Engineer: The target is a cytochrome c domain-containing protein from Acidobacteriota, possibly a single domain of it: MMKKSNRIAKLAVAAALLGLAALPVRAQSAGESLYKTKCAACHGADGKGETAIGKANKLQDLGSADVQKQSDTQLTEIITNGKNKMPAYGKSMKPEQIKDLVVYVRALSKK

The starting binder is a nanobody: QVQLQESGGGLVQAGGSLRLSCAASGNTFSLMTAGWYRQAPGKERELVAGIIGERLTYYADSVKGRFTISRDNAKNTVYLQMNSLKPEDTAVYYCAVGRDPGVEEPEDYDYWGQGTQVTVSS

Computed backbone of the complex, before any changes:
Amino acid sequence: MMKKSNRIAKLAVAAALLGLAALPVRAQSAGESLYKTKCAACHGADGKGETAIGKANKLQDLGSADVQKQSDTQLTEIITNGKNKMPAYGKSMKPEQIKDLVVYVRALSKK
Amino acid sequence: QVQLQESGGGLVQAGGSLRLSCAASGNTFSLMTAGWYRQAPGKERELVAGIIGERLTYYADSVKGRFTISRDNAKNTVYLQMNSLKPEDTAVYYCAVGRDPGVEEPEDYDYWGQGTQVTVSS
């Protein structure tokens, strides 16, 4: 009887275990990545507006009740068209990207 | 690619004024950030003023109240109005622009001009 397939199975199992030992890598959401690139320089990573340009221009805390009580439509319009000193992003971002940013801005109320 | 052309530098007496211009050409779509840096002999390059969009401005403490940054997006041009000039303002002034918002770090800027000399004599 020449059937000894267990040695091949042992090698395959050892290779699979070694492959599974890799550390998990956590990816950022699309909204978080856009926020860091397009928004954080003014609004800060935490949304509080405590950056040099945010303080110089007296930016609101994005996590505040006054900002967060606005509808998704109102926040979308502000990002798309700009408001006061805030520049418009509608020509440089797609509507789906702006929706992702609104979702991320909502998350800033929990920080 | 974006190319920057500075102009308006020169020699001026203390208390005088100069207006620097920086014309951008090439793919100028959505240049969100513009700034002016300066470098005096033997010193590190330092931020003078920055602007995001047309109205979010930042100024170094040493120039507040004397310098004004502005831009004209129709002309793709950034300006630095320098009033009440002092000998310590003597430097090479560099225009810089970036597609993403950010003014405080050199890495915030994607394109740099060649610089224009400003000399303020006492």

How does it sit?

Analyst: All structures and binding effects here are model predictions, not experimental findings. Numbering is sequential along each chain, not by an antibody scheme. In CDR1, F29 meets target K91, and M32 meets P87 and Y89. In CDR2, I52, R55, L56 and Y58 together cover target C42, A52, I53, N57 and K85, while T57 hydrogen-bonds through its backbone to N57. In CDR3, D100 touches target T37 and forms a salt bridge with K38, P101 rests against K38, V103 against I53, and E104 against A52.

Engineer: What does F29->R/P101->Y/E104->T do, across CDR1 and CDR3?

Analyst: It ranks far lower than the start, which remains the incumbent. No reliable pose emerges. Arginine could be repelled by target K91, and tyrosine may crowd the area around K38, but the replacements cannot be judged separately.

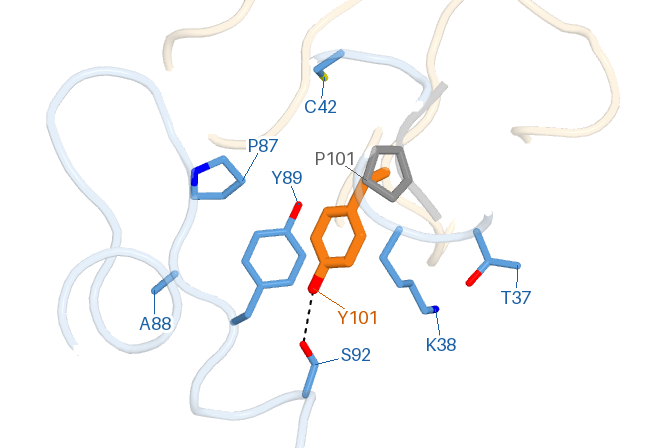
P101->Y near target K38, C42 and Y89, with the old side chain gray, the new one orange and target residues blue. Dashes in these pictures mark polar contacts in a single prediction; some don't hold up in repeat predictions, and the text doesn't count them.

Engineer: And V103->A, in CDR3?

Analyst: Predicted affinity decreases, so valine stays. Alanine only grazes target I53, where valine made firm contact. Binder Y58 picks up I53, but apparently does not make up for the lost hydrophobic surface.

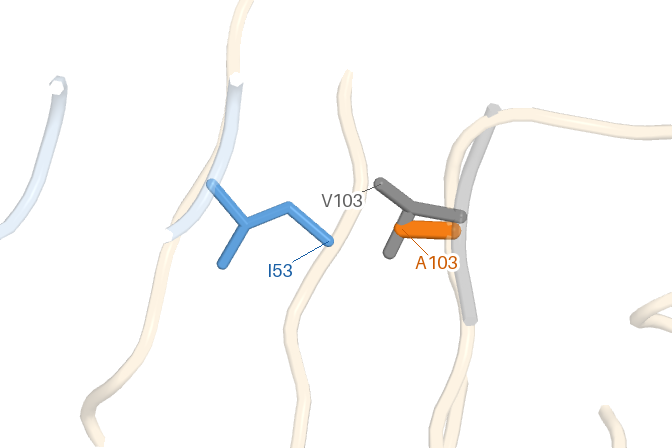
V103->A beside target I53.

Engineer: How about Y58->R/E105->R, in CDR2 and CDR3?

Analyst: The modelled interface improves, and this mutant becomes the incumbent. R58 keeps tyrosine's contact with target A52 and adds I53, although binder L56 loses I53. Arginine's long aliphatic stem can lie along such nonpolar residues with its charge exposed. Position 105 has no consistent target contact either way, but its charge reversal could still contribute.

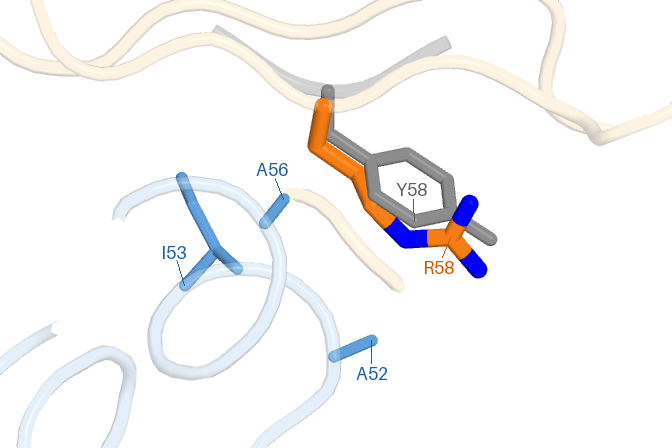
Y58->R with target A52, I53 and A56.

Engineer: What about M32->L/R58->Y/D100->G, one in each CDR?

Analyst: This is computed to be strongly unfavorable and is dropped. The binding mode becomes uncertain. Glycine cannot form the salt bridge to target K38, leucine puts a branched side chain by P87 and Y89, and tyrosine undoes the earlier replacement by A52 and I53. Any of these could matter.

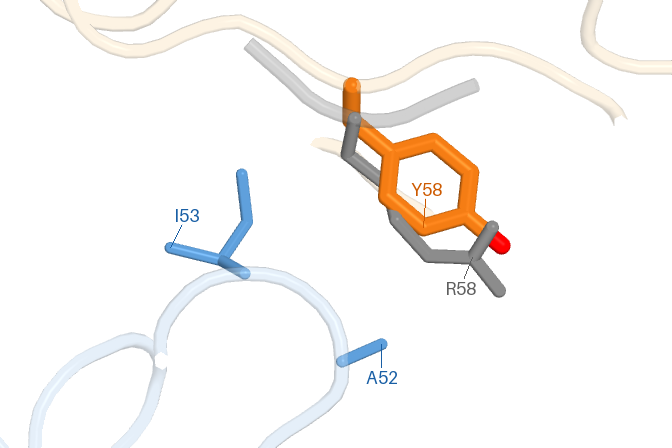
R58->Y next to target A52 and I53.

Engineer: How does E104->L fare, in CDR3?

Analyst: Predicted affinity decreases sharply, with no dependable pose, so E104 is retained. In the incumbent, this glutamate only brushes target A52 and I53, and those contacts do not explain the loss. Its charge or polarity may support the loop's conformation.

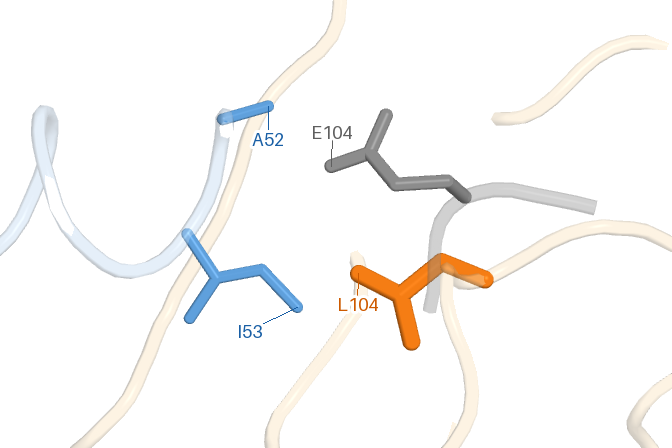
E104->L near target A52 and I53.

Engineer: And G53->S/R58->Q, both in CDR2?

Analyst: The mutant ranks far lower and is discarded. Its placement is unresolved. Binder G53 lightly touches target P87, so serine might lack room or restrict the backbone. Glutamine is shorter than arginine and uncharged, which could alter the fit against target A52 and I53.

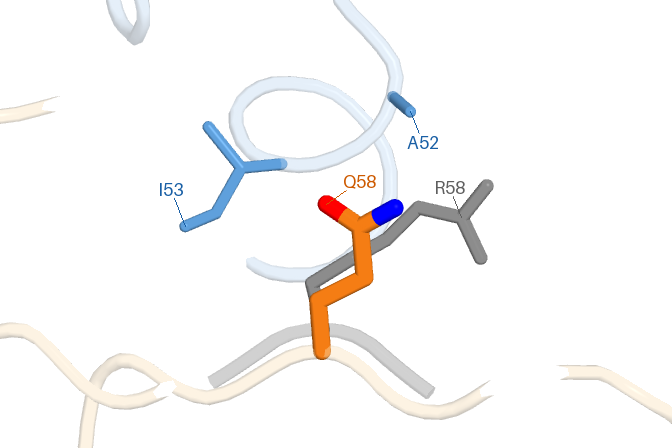
R58->Q alongside target A52 and I53.

Engineer: What follows from R55->G/R58->K/E104->W?

Analyst: The modelled interface deteriorates badly, leaving the incumbent in place. No trustworthy complex is predicted. Glycine removes the side chain lying against target K85. Lysine preserves the charge at 58, while tryptophan replaces the glutamate that already looks sensitive, so this says little about lysine itself.

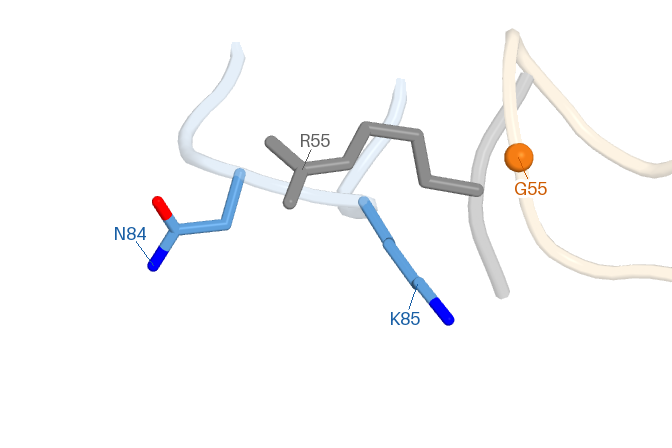
R55->G near target N84 and K85.

Engineer: What of T33->S/I52->V/E107->S, spread over the three CDRs?

Analyst: Predicted affinity increases, and all three enter the incumbent. Binder I52 was touching target I53; the smaller valine meets both I53 and C42, perhaps by settling closer. Meanwhile binder V103 largely loses I53. Neither 33 nor 107 engages the target consistently before or after, and this comparison cannot apportion the gain.

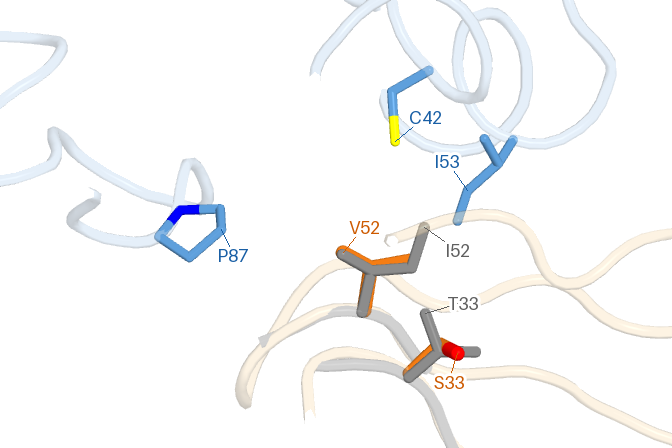
I52->V and T33->S, with target C42, I53 and P87.

Engineer: How does S30->D/P101->A/E104->L come out?

Analyst: It ranks much lower and is not kept. The pose is indeterminate. S30 in CDR1 had no regular target partner, and alanine removes the proline ring beside target K38. E104->L was very damaging alone and might account for this without help.

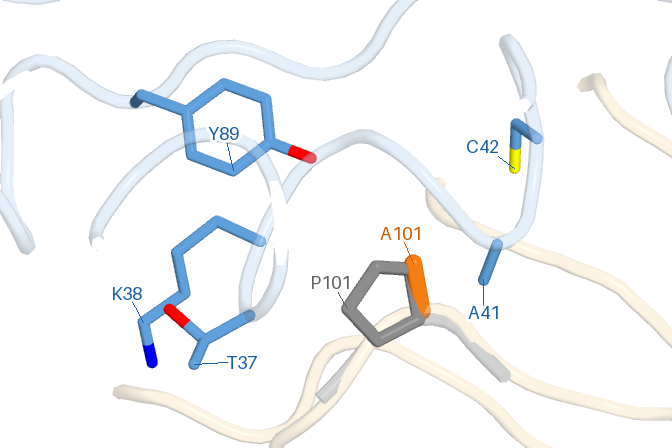
P101->A with target T37, K38, A41, C42 and Y89.

Engineer: And M32->F/D100->R/V103->T?

Analyst: The combination is computed to be highly unfavorable, so the incumbent holds. There is no credible pose to inspect. Arginine puts a positive charge where aspartate paired with target K38, a plausible source of repulsion. Phenylalanine also adds rigid bulk by P87 and Y89, and threonine adds polarity near I53.

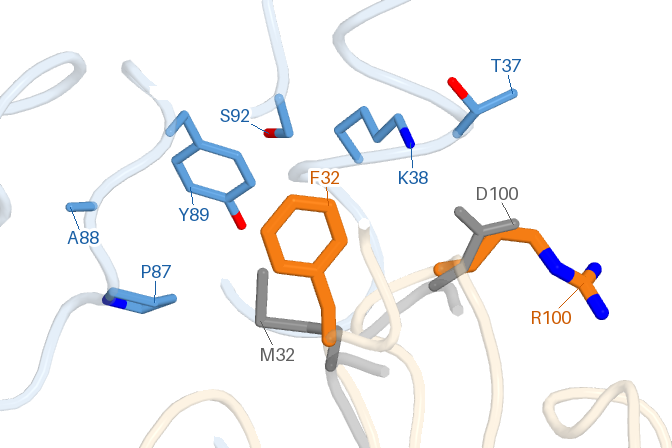
M32->F and D100->R near target K38, P87 and Y89.

Engineer: What happens with S107->E, restoring the original CDR3 residue?

Analyst: Predicted affinity is essentially unchanged, and serine stays. Neither side chain makes lasting contact with the target. That suggests E107->S contributed little to the earlier gain.

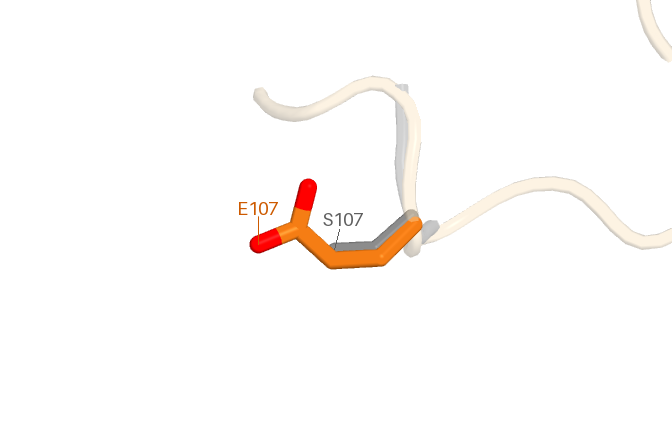
S107->E, with no target residue close enough to be drawn.

Engineer: And P101->I, also in CDR3?

Analyst: It ranks far lower, so proline remains. Isoleucine keeps the contact with target K38 and adds C39, A41 and C42, but binder V52 loses C42. Wider contact need not mean a better fit: isoleucine may displace its neighbor, or the loop may depend on proline's backbone constraint.

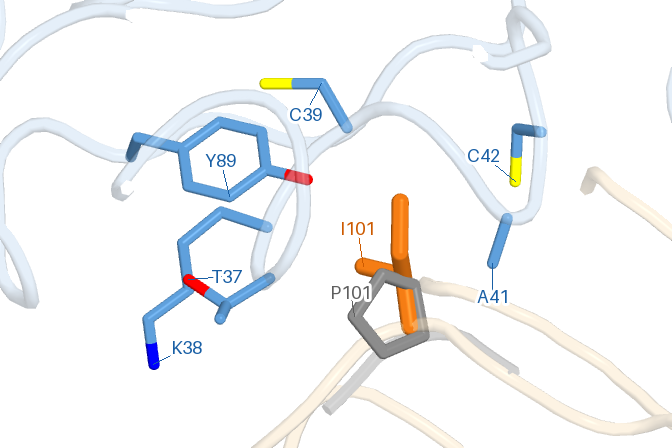
P101->I among target K38, C39, A41 and C42.

Engineer: What is the result for R55->F/T57->S/E104->F?

Analyst: The modelled interface deteriorates severely, and none is adopted. The binder's position becomes unclear. In the incumbent, R55 lies against target K85 and hydrogen-bonds to the backbone of N84, a bond phenylalanine's side chain cannot make. Serine could in principle keep T57's backbone bond to target N57. The loss of E104 again confounds the reading.

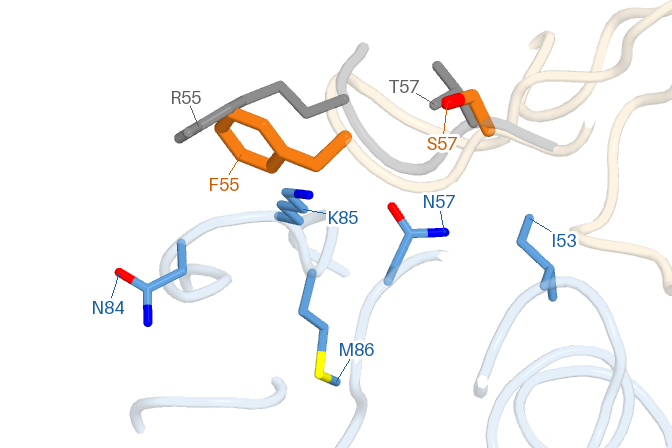
R55->F and T57->S laid onto the earlier design's pose, with target N57, N84 and K85.

Engineer: How about L56->Y/R58->I/P101->L?

Analyst: Predicted affinity decreases steeply, and the incumbent is unchanged. No convincing arrangement is found. L56 now sits among target I53, N57 and K85, where a tyrosine ring might not fit. Isoleucine shortens the side chain facing A52 and I53, and leucine removes P101, already costly to replace with isoleucine.

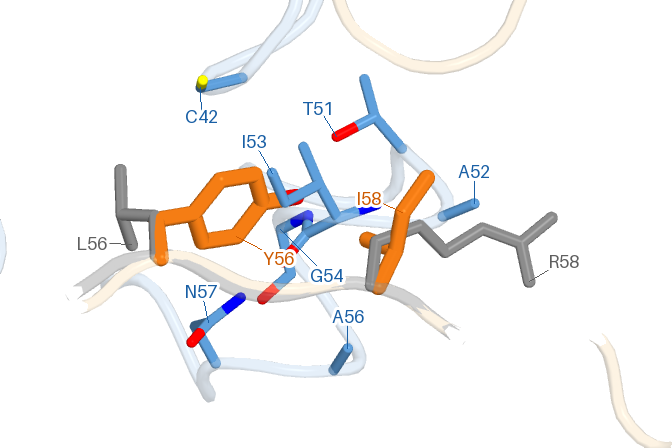
L56->Y and R58->I laid onto the earlier design's pose, near target A52, I53 and N57.

Engineer: And L56->M, in CDR2?

Analyst: This is computed to be favorable and becomes the incumbent. Methionine keeps leucine's contacts with target I53, N57 and K85 and extends to C42 and L59. Its longer, unbranched, flexible chain probably reaches nonpolar surface that leucine cannot. With just one replacement, the gain belongs to M56.

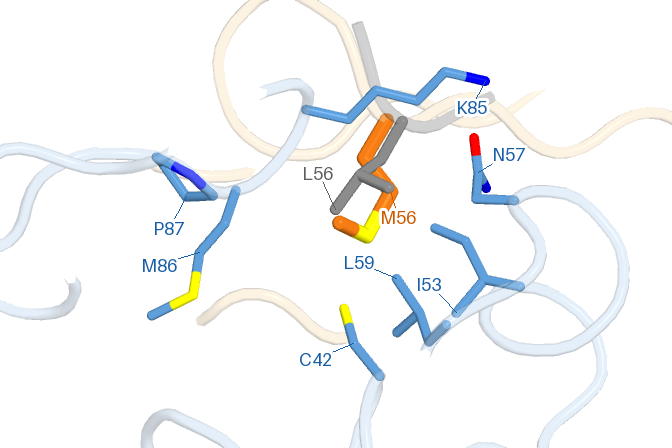
M56 from L56->M among target C42, I53, N57, L59 and K85.

Engineer: What about V52->I, returning to the original CDR2 residue?

Analyst: The ranking is about level, so valine is kept. Both touch target C42 and I53, while only valine also meets P87 here. Either branched hydrophobe seems acceptable, which cautions against crediting I52->V alone for the earlier gain.

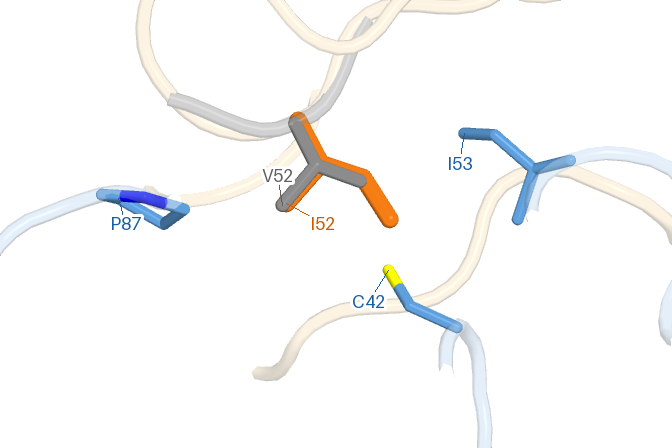
V52->I with target C42, I53 and P87.

Engineer: Which design is best overall?

Analyst: The one carrying T33->S/I52->V/L56->M/Y58->R/E105->R/E107->S. It ranks far higher than the start, and its interface is predicted with confidence: QVQLQESGGGLVQAGGSLRLSCAASGNTFSLMSAGWYRQAPGKERELVAGIVGERMTRYADSVKGRFTISRDNAKNTVYLQMNSLKPEDTAVYYCAVGRDPGVERPSDYDYWGQGTQVTVSS

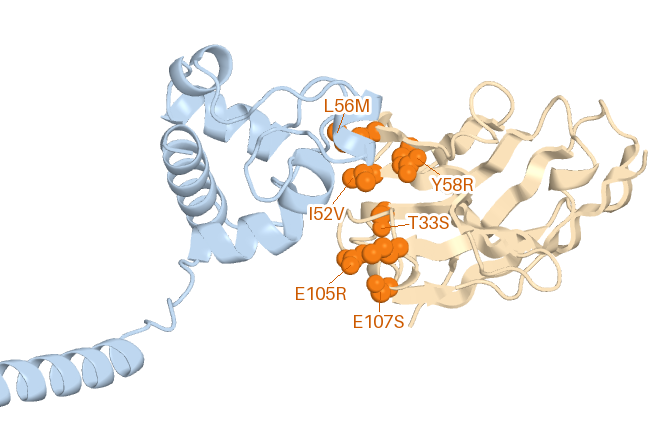
The whole final complex, with the target pale blue, the binder pale orange and side chains differing from the start as orange spheres.

Engineer: What does this target want from a binder?

Analyst: The predictions favor an interface centered on CDR2. Position 52 suits valine or isoleucine against target C42 and I53. Position 56 prefers methionine to leucine, reaching C42 and L59. Arginine at 58 lies along A52 and I53, though its benefit is not separated from E105->R. R55 and T57 supply hydrogen bonds to target N84 and N57.

On the flanks, the favored designs keep M32 against target P87 and Y89, an acidic D100 paired with K38, and P101 beside it. Evidence for needing M32, R55, T57 and D100 is weaker, since they change only in combinations. The clearest replacements to avoid are P101->I, E104->L and, in the starting design, V103->A. Every mutant lacking P101 or E104 ranks far lower, so the predictions favor preserving both, even though E104 hardly reaches the target.